The site on this YbaB/EbfC family DNA-binding protein from Nocardia posed a problem of mixed chemistry. A binder had to fit a short loop and a helical surface where acidic side chains, costly to strip of water, lay among arginines and hydrophobic groups. None of these antibody Fv designs was made or tested; structures and outcomes alike were computed.

The target sequence was: MTEDLDRLAHRVAELNAAVGEVRGTSYSPDGSVHIEVDIYGAITRLRLNEFAMEHGPERFAELIIDCHDRAHAAAVIDARSAYESVRAQQDSRGIR

The starting Fv was: VH: EVQLVQSGAEVKKPGESLKISCKGSGYDFTSSSIGWVRQMPGKGLEWMGMINPENGFSYYSEKFKVQVTISADKSISTAYLQWSSLKASDTAMYYCARLDLKKGYAYTYWGQGTLVTVSS VL: DIVMTQTPLSLSVTPGQPASISCRSSQSLLTSLGRNALHWYLQKPGQSPQLLIYEASNRFSGVPDRFSGSGSGTDFTLKISRVEAEDVGVYYCMQSWQWPITFGQGTKVEIK

Predicted starting complex, target first:
Amino acid sequence: MTEDLDRLAHRVAELNAAVGEVRGTSYSPDGSVHIEVDIYGAITRLRLNEFAMEHGPERFAELIIDCHDRAHAAAVIDARSAYESVRAQQDSRGIR
Amino acid sequence: EVQLVQSGAEVKKPGESLKISCKGSGYDFTSSSIGWVRQMPGKGLEWMGMINPENGFSYYSEKFKVQVTISADKSISTAYLQWSSLKASDTAMYYCARLDLKKGYAYTYWGQGTLVTVSS
Amino acid sequence: DIVMTQTPLSLSVTPGQPASISCRSSQSLLTSLGRNALHWYLQKPGQSPQLLIYEASNRFSGVPDRFSGSGSGTDFTLKISRVEAEDVGVYYCMQSWQWPITFGQGTKVEIK
């Protein structure tokens, strides 16, 4: 009973760690905005160059929102892959 | 007026190096990124990559990432595309183009093209 | 990579007749502010590509009003209301939503 719960807790922790380490990144099409996010969409890195502010506030906001959306989509895709990889590895060990 | 003027046609042999240029005028060269587009004989357009001439940041399509180097010298308003060792398969027309943020990131102005012929 | 698929790949048109070219993207090109990062180019024989339509439906400066673009998301159309001899060449759609920037295969338009 206790050993089974410990094994389950370890498998869950492994999955959470793998998914939680994933970052997604993207650039605006002109390279003026670079955003990195975690799987929840929280920005973990933001870089702007001087071009970004010369486009006016509406284009600037569009660049940031679209770049964030792409970065987050990339993070979600990579998180799914990471989850499936660890899950498969865990299942291989559990078969024994 | 905005112009992109490319260097002239090149006839080279396999293994030779080459650096072709794209000079921008009629606008602040550092205000827009420059893209490079390949067109193989009888084929469509392939995006190779871009450079932000303000800070030198470049990005490459995966296909071209180790094949070419994209650079710029903002002091003379010029972007470059270069090969350290040409192959016959590099025979193509190469265009530079200016990305226009106010036109939805369309390439609005294109150079006239540089024909590169690589043969023995 | 976003795949851009054009149909038809070749089109033979009687002068004065309409022409229509389709472009389909493997992902939505619609931006957060409701713009489409989809553009149309014409490459006339022996020339550089030239911009016709940007953001799906806006004619670029100097482009005749017989050219129009429509569509949103993943499906886009370029129409020429009356094809003229000067309209011959290869038409490309291009997406600039994300890197790498990609083009359709091209549609060759000829006069019969």

Numbering is sequential along each chain and follows no antibody scheme. Binder residues carry VH or VL, and unprefixed residues belong to the target.

Judged against the starting baseline, VH S31→M with VL R35→Q conferred greatly diminished predicted binding. VH S31 had only grazed F51, whereas VL R35 had formed a salt bridge with E62 while lying against the like-charged R59. The mutant could not be placed reliably, so losing that bridge was only a plausible cause.

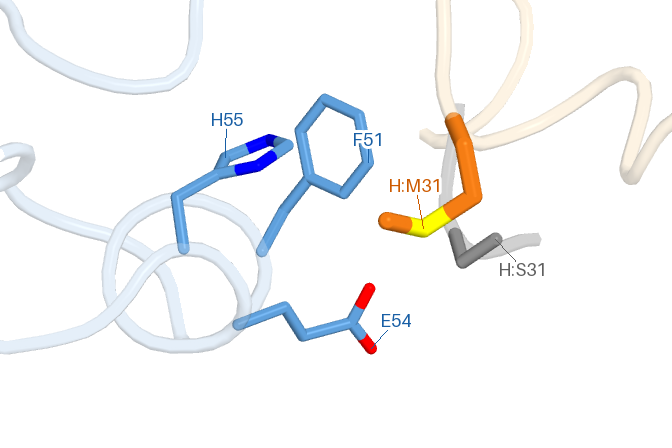
VH S31→M is shown near F51, E54 and H55, with the old side chain gray, the new one orange and target residues blue. Dashes in these pictures mark polar contacts in a single prediction; some don't hold up in repeat predictions, and the text doesn't count them.

It seemed that VH M50→H with VL W97→R left predicted affinity far lower. VH M50 had scarcely reached D30, but VL W97 had rested on D66 and R70, its backbone hydrogen-bonded to the latter. No dependable pose emerged, though replacing a broad ring with a positive charge beside R70 may have hurt.

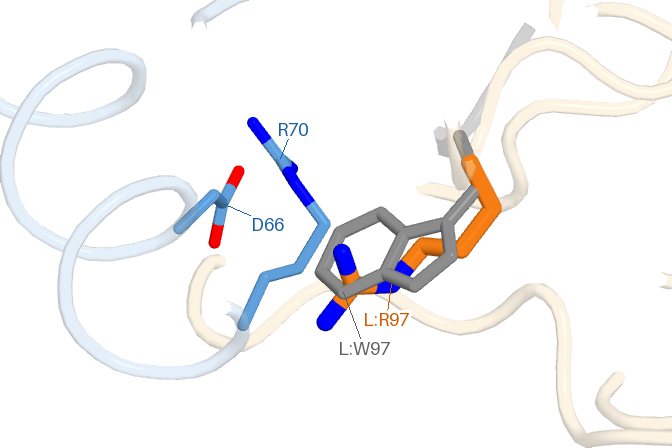
VL W97→R is shown beside D66 and R70, with the mutant laid onto the earlier design's pose.

When VH L101→V and VL S32→Y were introduced, we saw looser modelled binding. VH L101 had touched D30 and H55, and VL S32 had sat against I65, hydrogen-bonding to D66 through backbone and side chain. Tyrosine may have been too large there, but the mutant's placement was uncertain.

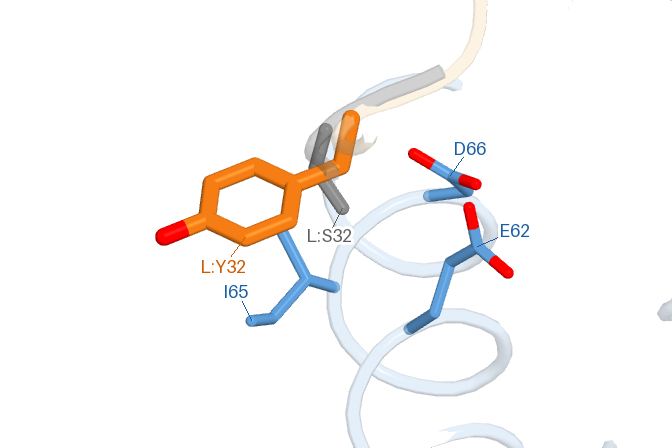
VL S32→Y is shown with E62, I65 and D66.

With VL W99→L, the binder was expected to bind more tightly. The tryptophan had covered Y27, P29 and G31 and hydrogen-bonded to the P29 backbone; leucine kept only the P29 packing. However, VH S31 now met F51, VH M50 met D30, and VH N52 bonded to the D30 backbone. The smaller side chain perhaps let the target loop settle against VH. This mutant became the baseline.

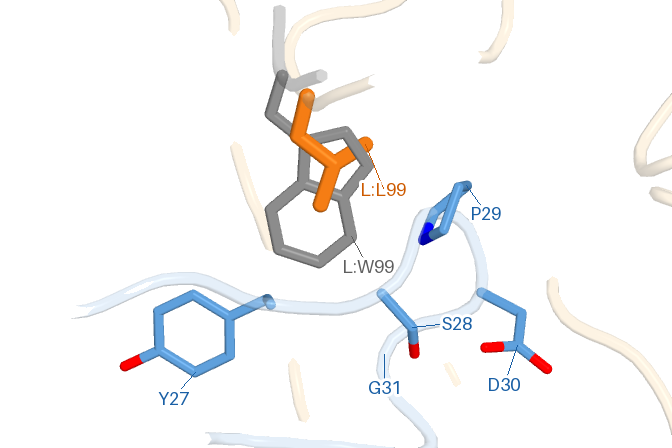
VL W99→L is shown along target residues Y27 to G31.

Against that baseline, VH S33→D with VH F57→S gave much weaker predicted binding. VH position 33 still touched D30, now setting acid against acid, while VH S57 lost the ring's packing on Y27 and G31. Hydrogen bonds from VH N52 to D30 and VH E54 to N49 also disappeared. Repulsion and lost packing could both have contributed.

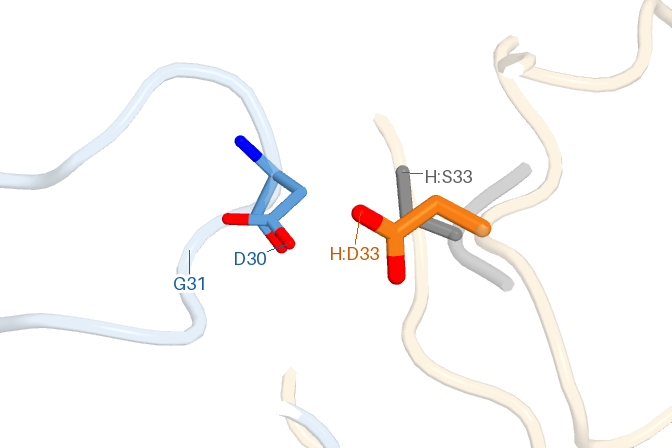
VH S33→D is shown next to D30 and G31.

VH S31→W with VL L33→N appeared to leave computed affinity lower. VH W31 reached E54 as well as F51, and VH S33 gained a bond to the D30 backbone, but VL N33 kept only E62 of the leucine's contacts with E58 and E62. These offsetting changes did not clearly explain the decline.

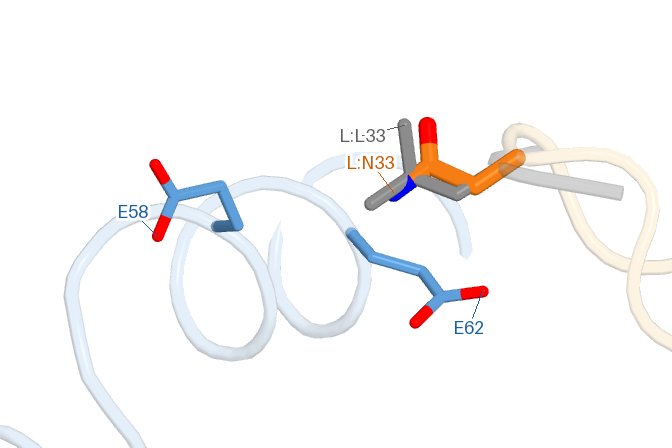
VL L33→N is shown with E58 and E62.

Introducing VH L99→K and VL T31→H produced far looser predicted binding. VH L99 had lain against P29 and D30, and VL T31 had hydrogen-bonded to E62. Lysine might seem a natural partner for D30, but the mutant had no trustworthy pose, and either larger side chain could have crowded the interface.

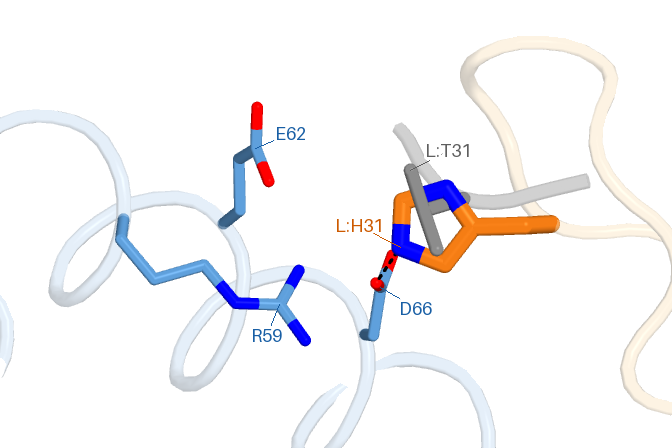
VL T31→H is shown among R59, E62 and D66.

With VL T31→L and VL E55→K, the binder was expected to bind much less tightly. The former removed the hydroxyl that bonded to E62, and the latter reversed the charge that paired with R59. Both were plausible liabilities, although no reliable pose was available to check.

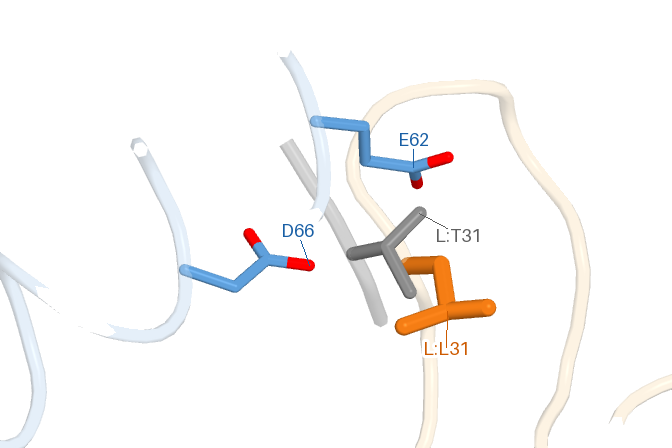
VL T31→L is shown near E62 and D66.

Judged against the baseline, VH Y105→F with VL L33→F conferred improved predicted binding. VH F105 gave up a hydrogen bond to H55 but stayed against P29, D30 and L63. VL F33 added A61 and I65 to the leucine's contacts, and its backbone bonded to E62. Broader packing or shedding a confined hydroxyl might have helped; the pair could not be separated, and both were carried forward.

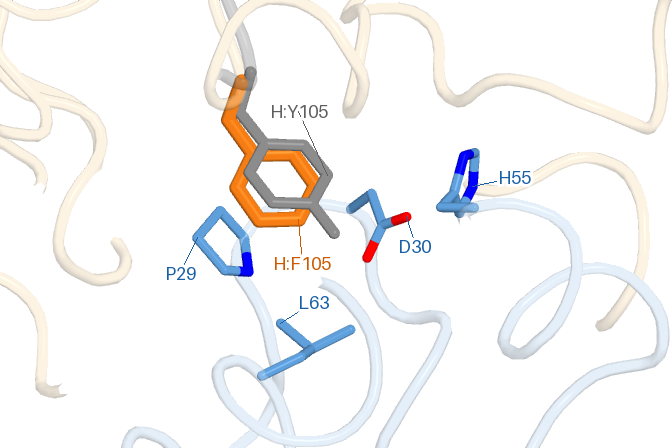
VH Y105→F is shown with P29, D30, H55 and L63.

It seemed that VH N52→H with VL F33→W left predicted affinity about where it was. VH H52 traded the D30 backbone bond for contact with F51, while VL W33 kept E62 and I65 but lost E58 and A61. VH N55 replaced VH E54 in bonding to N49. Gains and losses apparently balanced, and the baseline stood.

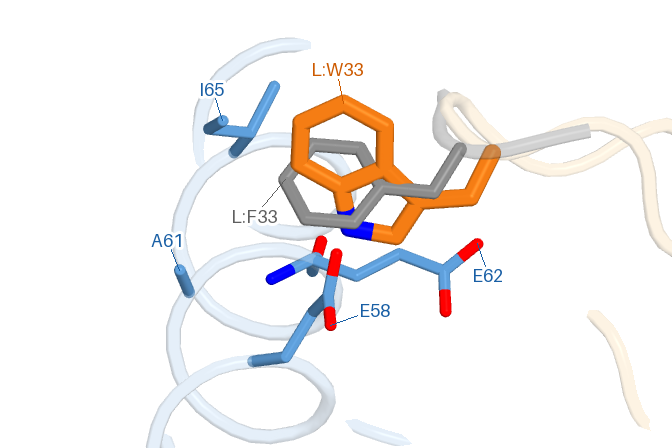
VL F33→W is shown against E58, A61, E62 and I65.

When VH S31→T and VL T31→F went in, modelled binding was far looser. VH T31 only brushed F51, and VL F31 lay against D66, abandoning the hydrogen bond to E62. VH E54 also lost N49. Every replacement of VL T31 had now accompanied a large decline, suggesting that its small polar side chain mattered, though it was never mutated alone.

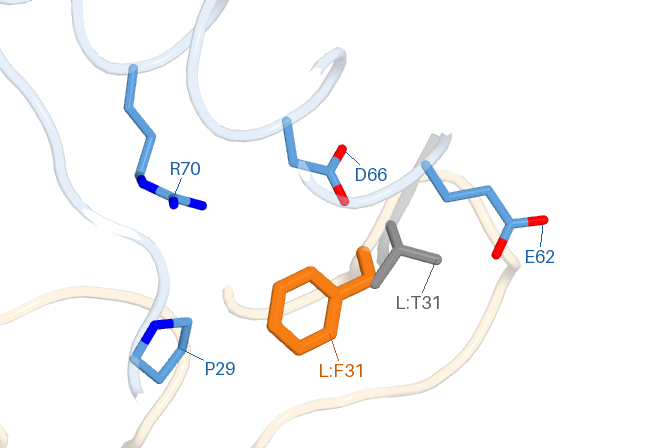
VL T31→F is shown with P29, E62, D66 and R70.

With VH N52→V and VH F105→V, the binder was expected to bind more tightly. VH V52 exchanged the D30 backbone bond for packing against G31 and F51, while VH V105 kept P29 and D30 but released L63. VH S33 now bonded to the D30 backbone, and VH E54 to that of E50. Compact hydrophobic groups may have seated the loop better, and this pair entered the baseline.

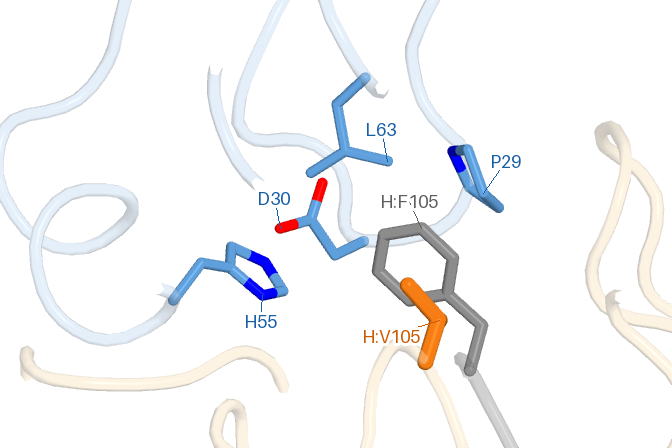
VH F105→V is shown beside P29, D30, H55 and L63.

Relative to this baseline, VH V105→G with VL F33→R diminished predicted binding. Glycine held no steady contact, and VH M50 came away from D30 and G31. VL R33 gained a salt bridge to E58 but lost A61, I65 and the backbone bond to E62. The new bridge apparently could not offset the combined losses.

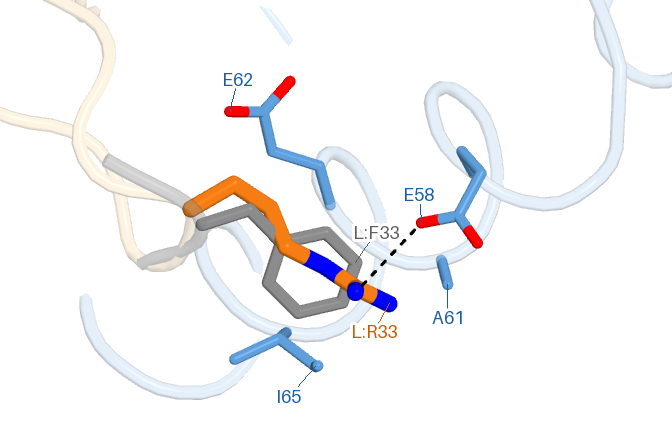
VL F33→R is shown with E58, A61, E62 and I65.

VH E54→S with VH L101→V seemed to leave computed affinity essentially unchanged. VH S54 kept only the N49 hydrogen bond, giving up contacts with E50 and F51 but perhaps relieving repulsion from E50. VH V101 still touched F51, E54 and H55, without the backbone bond to H55. Its tolerance here hinted that VL S32→Y had caused the earlier decline, although the backgrounds differed. Neither mutation was kept.

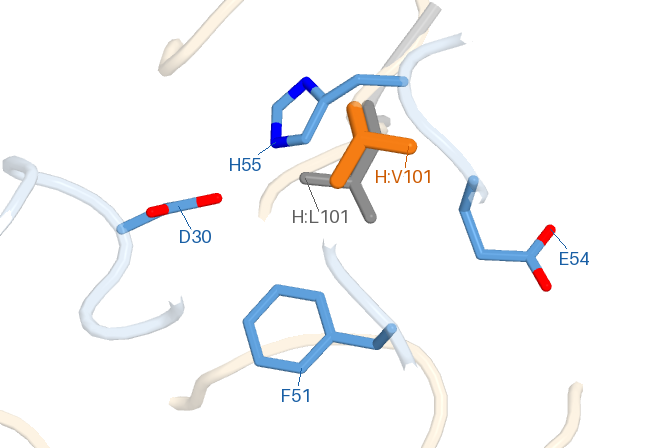
VH L101→V is shown near D30, F51, E54 and H55.

On introducing VH S33→F and VH F57→R, we saw much looser predicted binding. The serine had bonded to the D30 backbone, and the original ring had covered Y27 and G31. Crowding the loop and losing that cover were possible causes, but the mutant could not be positioned with confidence.

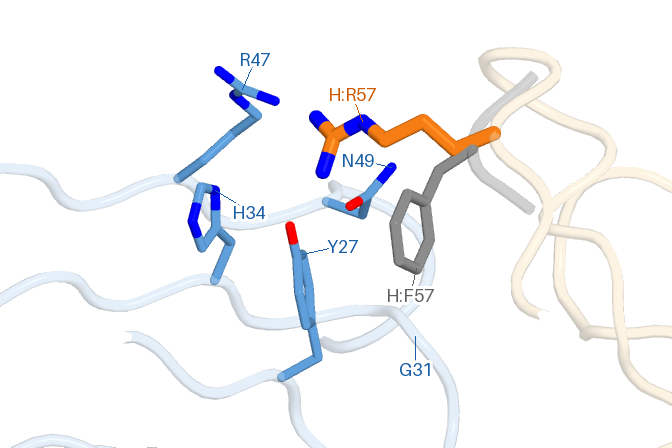
VH F57→R is shown near Y27, G31, H34, R47 and N49, with the mutant laid onto the earlier design's pose.

With VL F33→K alone, the binder was expected to bind about as tightly. Lysine retained only packing against E62, while VL S32 regained I65. The ring's wider contacts therefore seemed dispensable, unless attraction to the acidic helix compensated. The baseline stayed as it was.

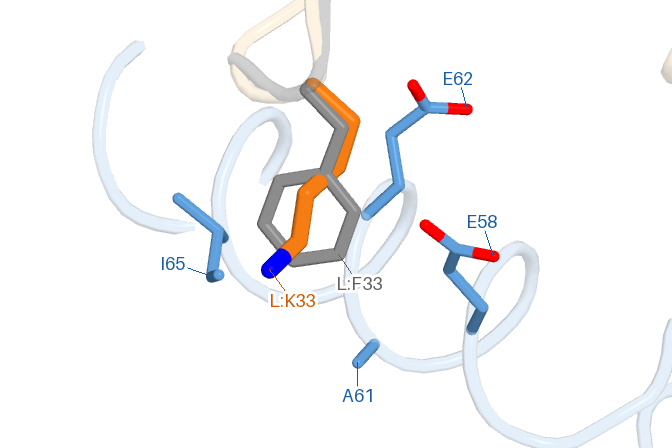
VL F33→K is shown beside E58, A61, E62 and I65.

The best design overall carried VH N52→V, VH Y105→V, VL L33→F and VL W99→L. It had a confidently modelled interface and was predicted to bind far better than the start.

Its sequence was: VH: EVQLVQSGAEVKKPGESLKISCKGSGYDFTSSSIGWVRQMPGKGLEWMGMIVPENGFSYYSEKFKVQVTISADKSISTAYLQWSSLKASDTAMYYCARLDLKKGVAYTYWGQGTLVTVSS VL: DIVMTQTPLSLSVTPGQPASISCRSSQSLLTSFGRNALHWYLQKPGQSPQLLIYEASNRFSGVPDRFSGSGSGTDFTLKISRVEAEDVGVYYCMQSWQLPITFGQGTKVEIK

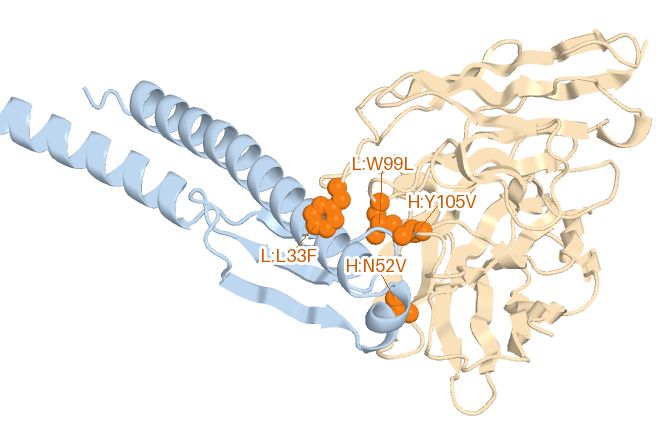
The whole final complex is shown with the target pale blue, the binder pale orange and side chains differing from the start as orange spheres.

Taken together, the predictions favored aliphatic side chains around the target's P29–G31 loop and F51: leucine at VL 99, the only gain isolated, and valines at VH 52 and 105, supported by VH L99 and VH L101. They also favored keeping a small hydrogen-bonding residue at VH 33 and an aromatic ring at VH 57 against Y27.

Along the helix, the preferred design used VL T31 and VL S32 to hydrogen-bond to E62 and D66, VL R35 and VL E55 to pair with opposite charges, and VL W97 to cover D66. VL 33 was more forgiving, accepting a ring or lysine. Although paired mutations left individual blame uncertain, the predictions argued against bulk at the small polar positions, new charges beside D30, broken salt bridges, and stripping away the packing at VH 57, VH 105 or VL 97.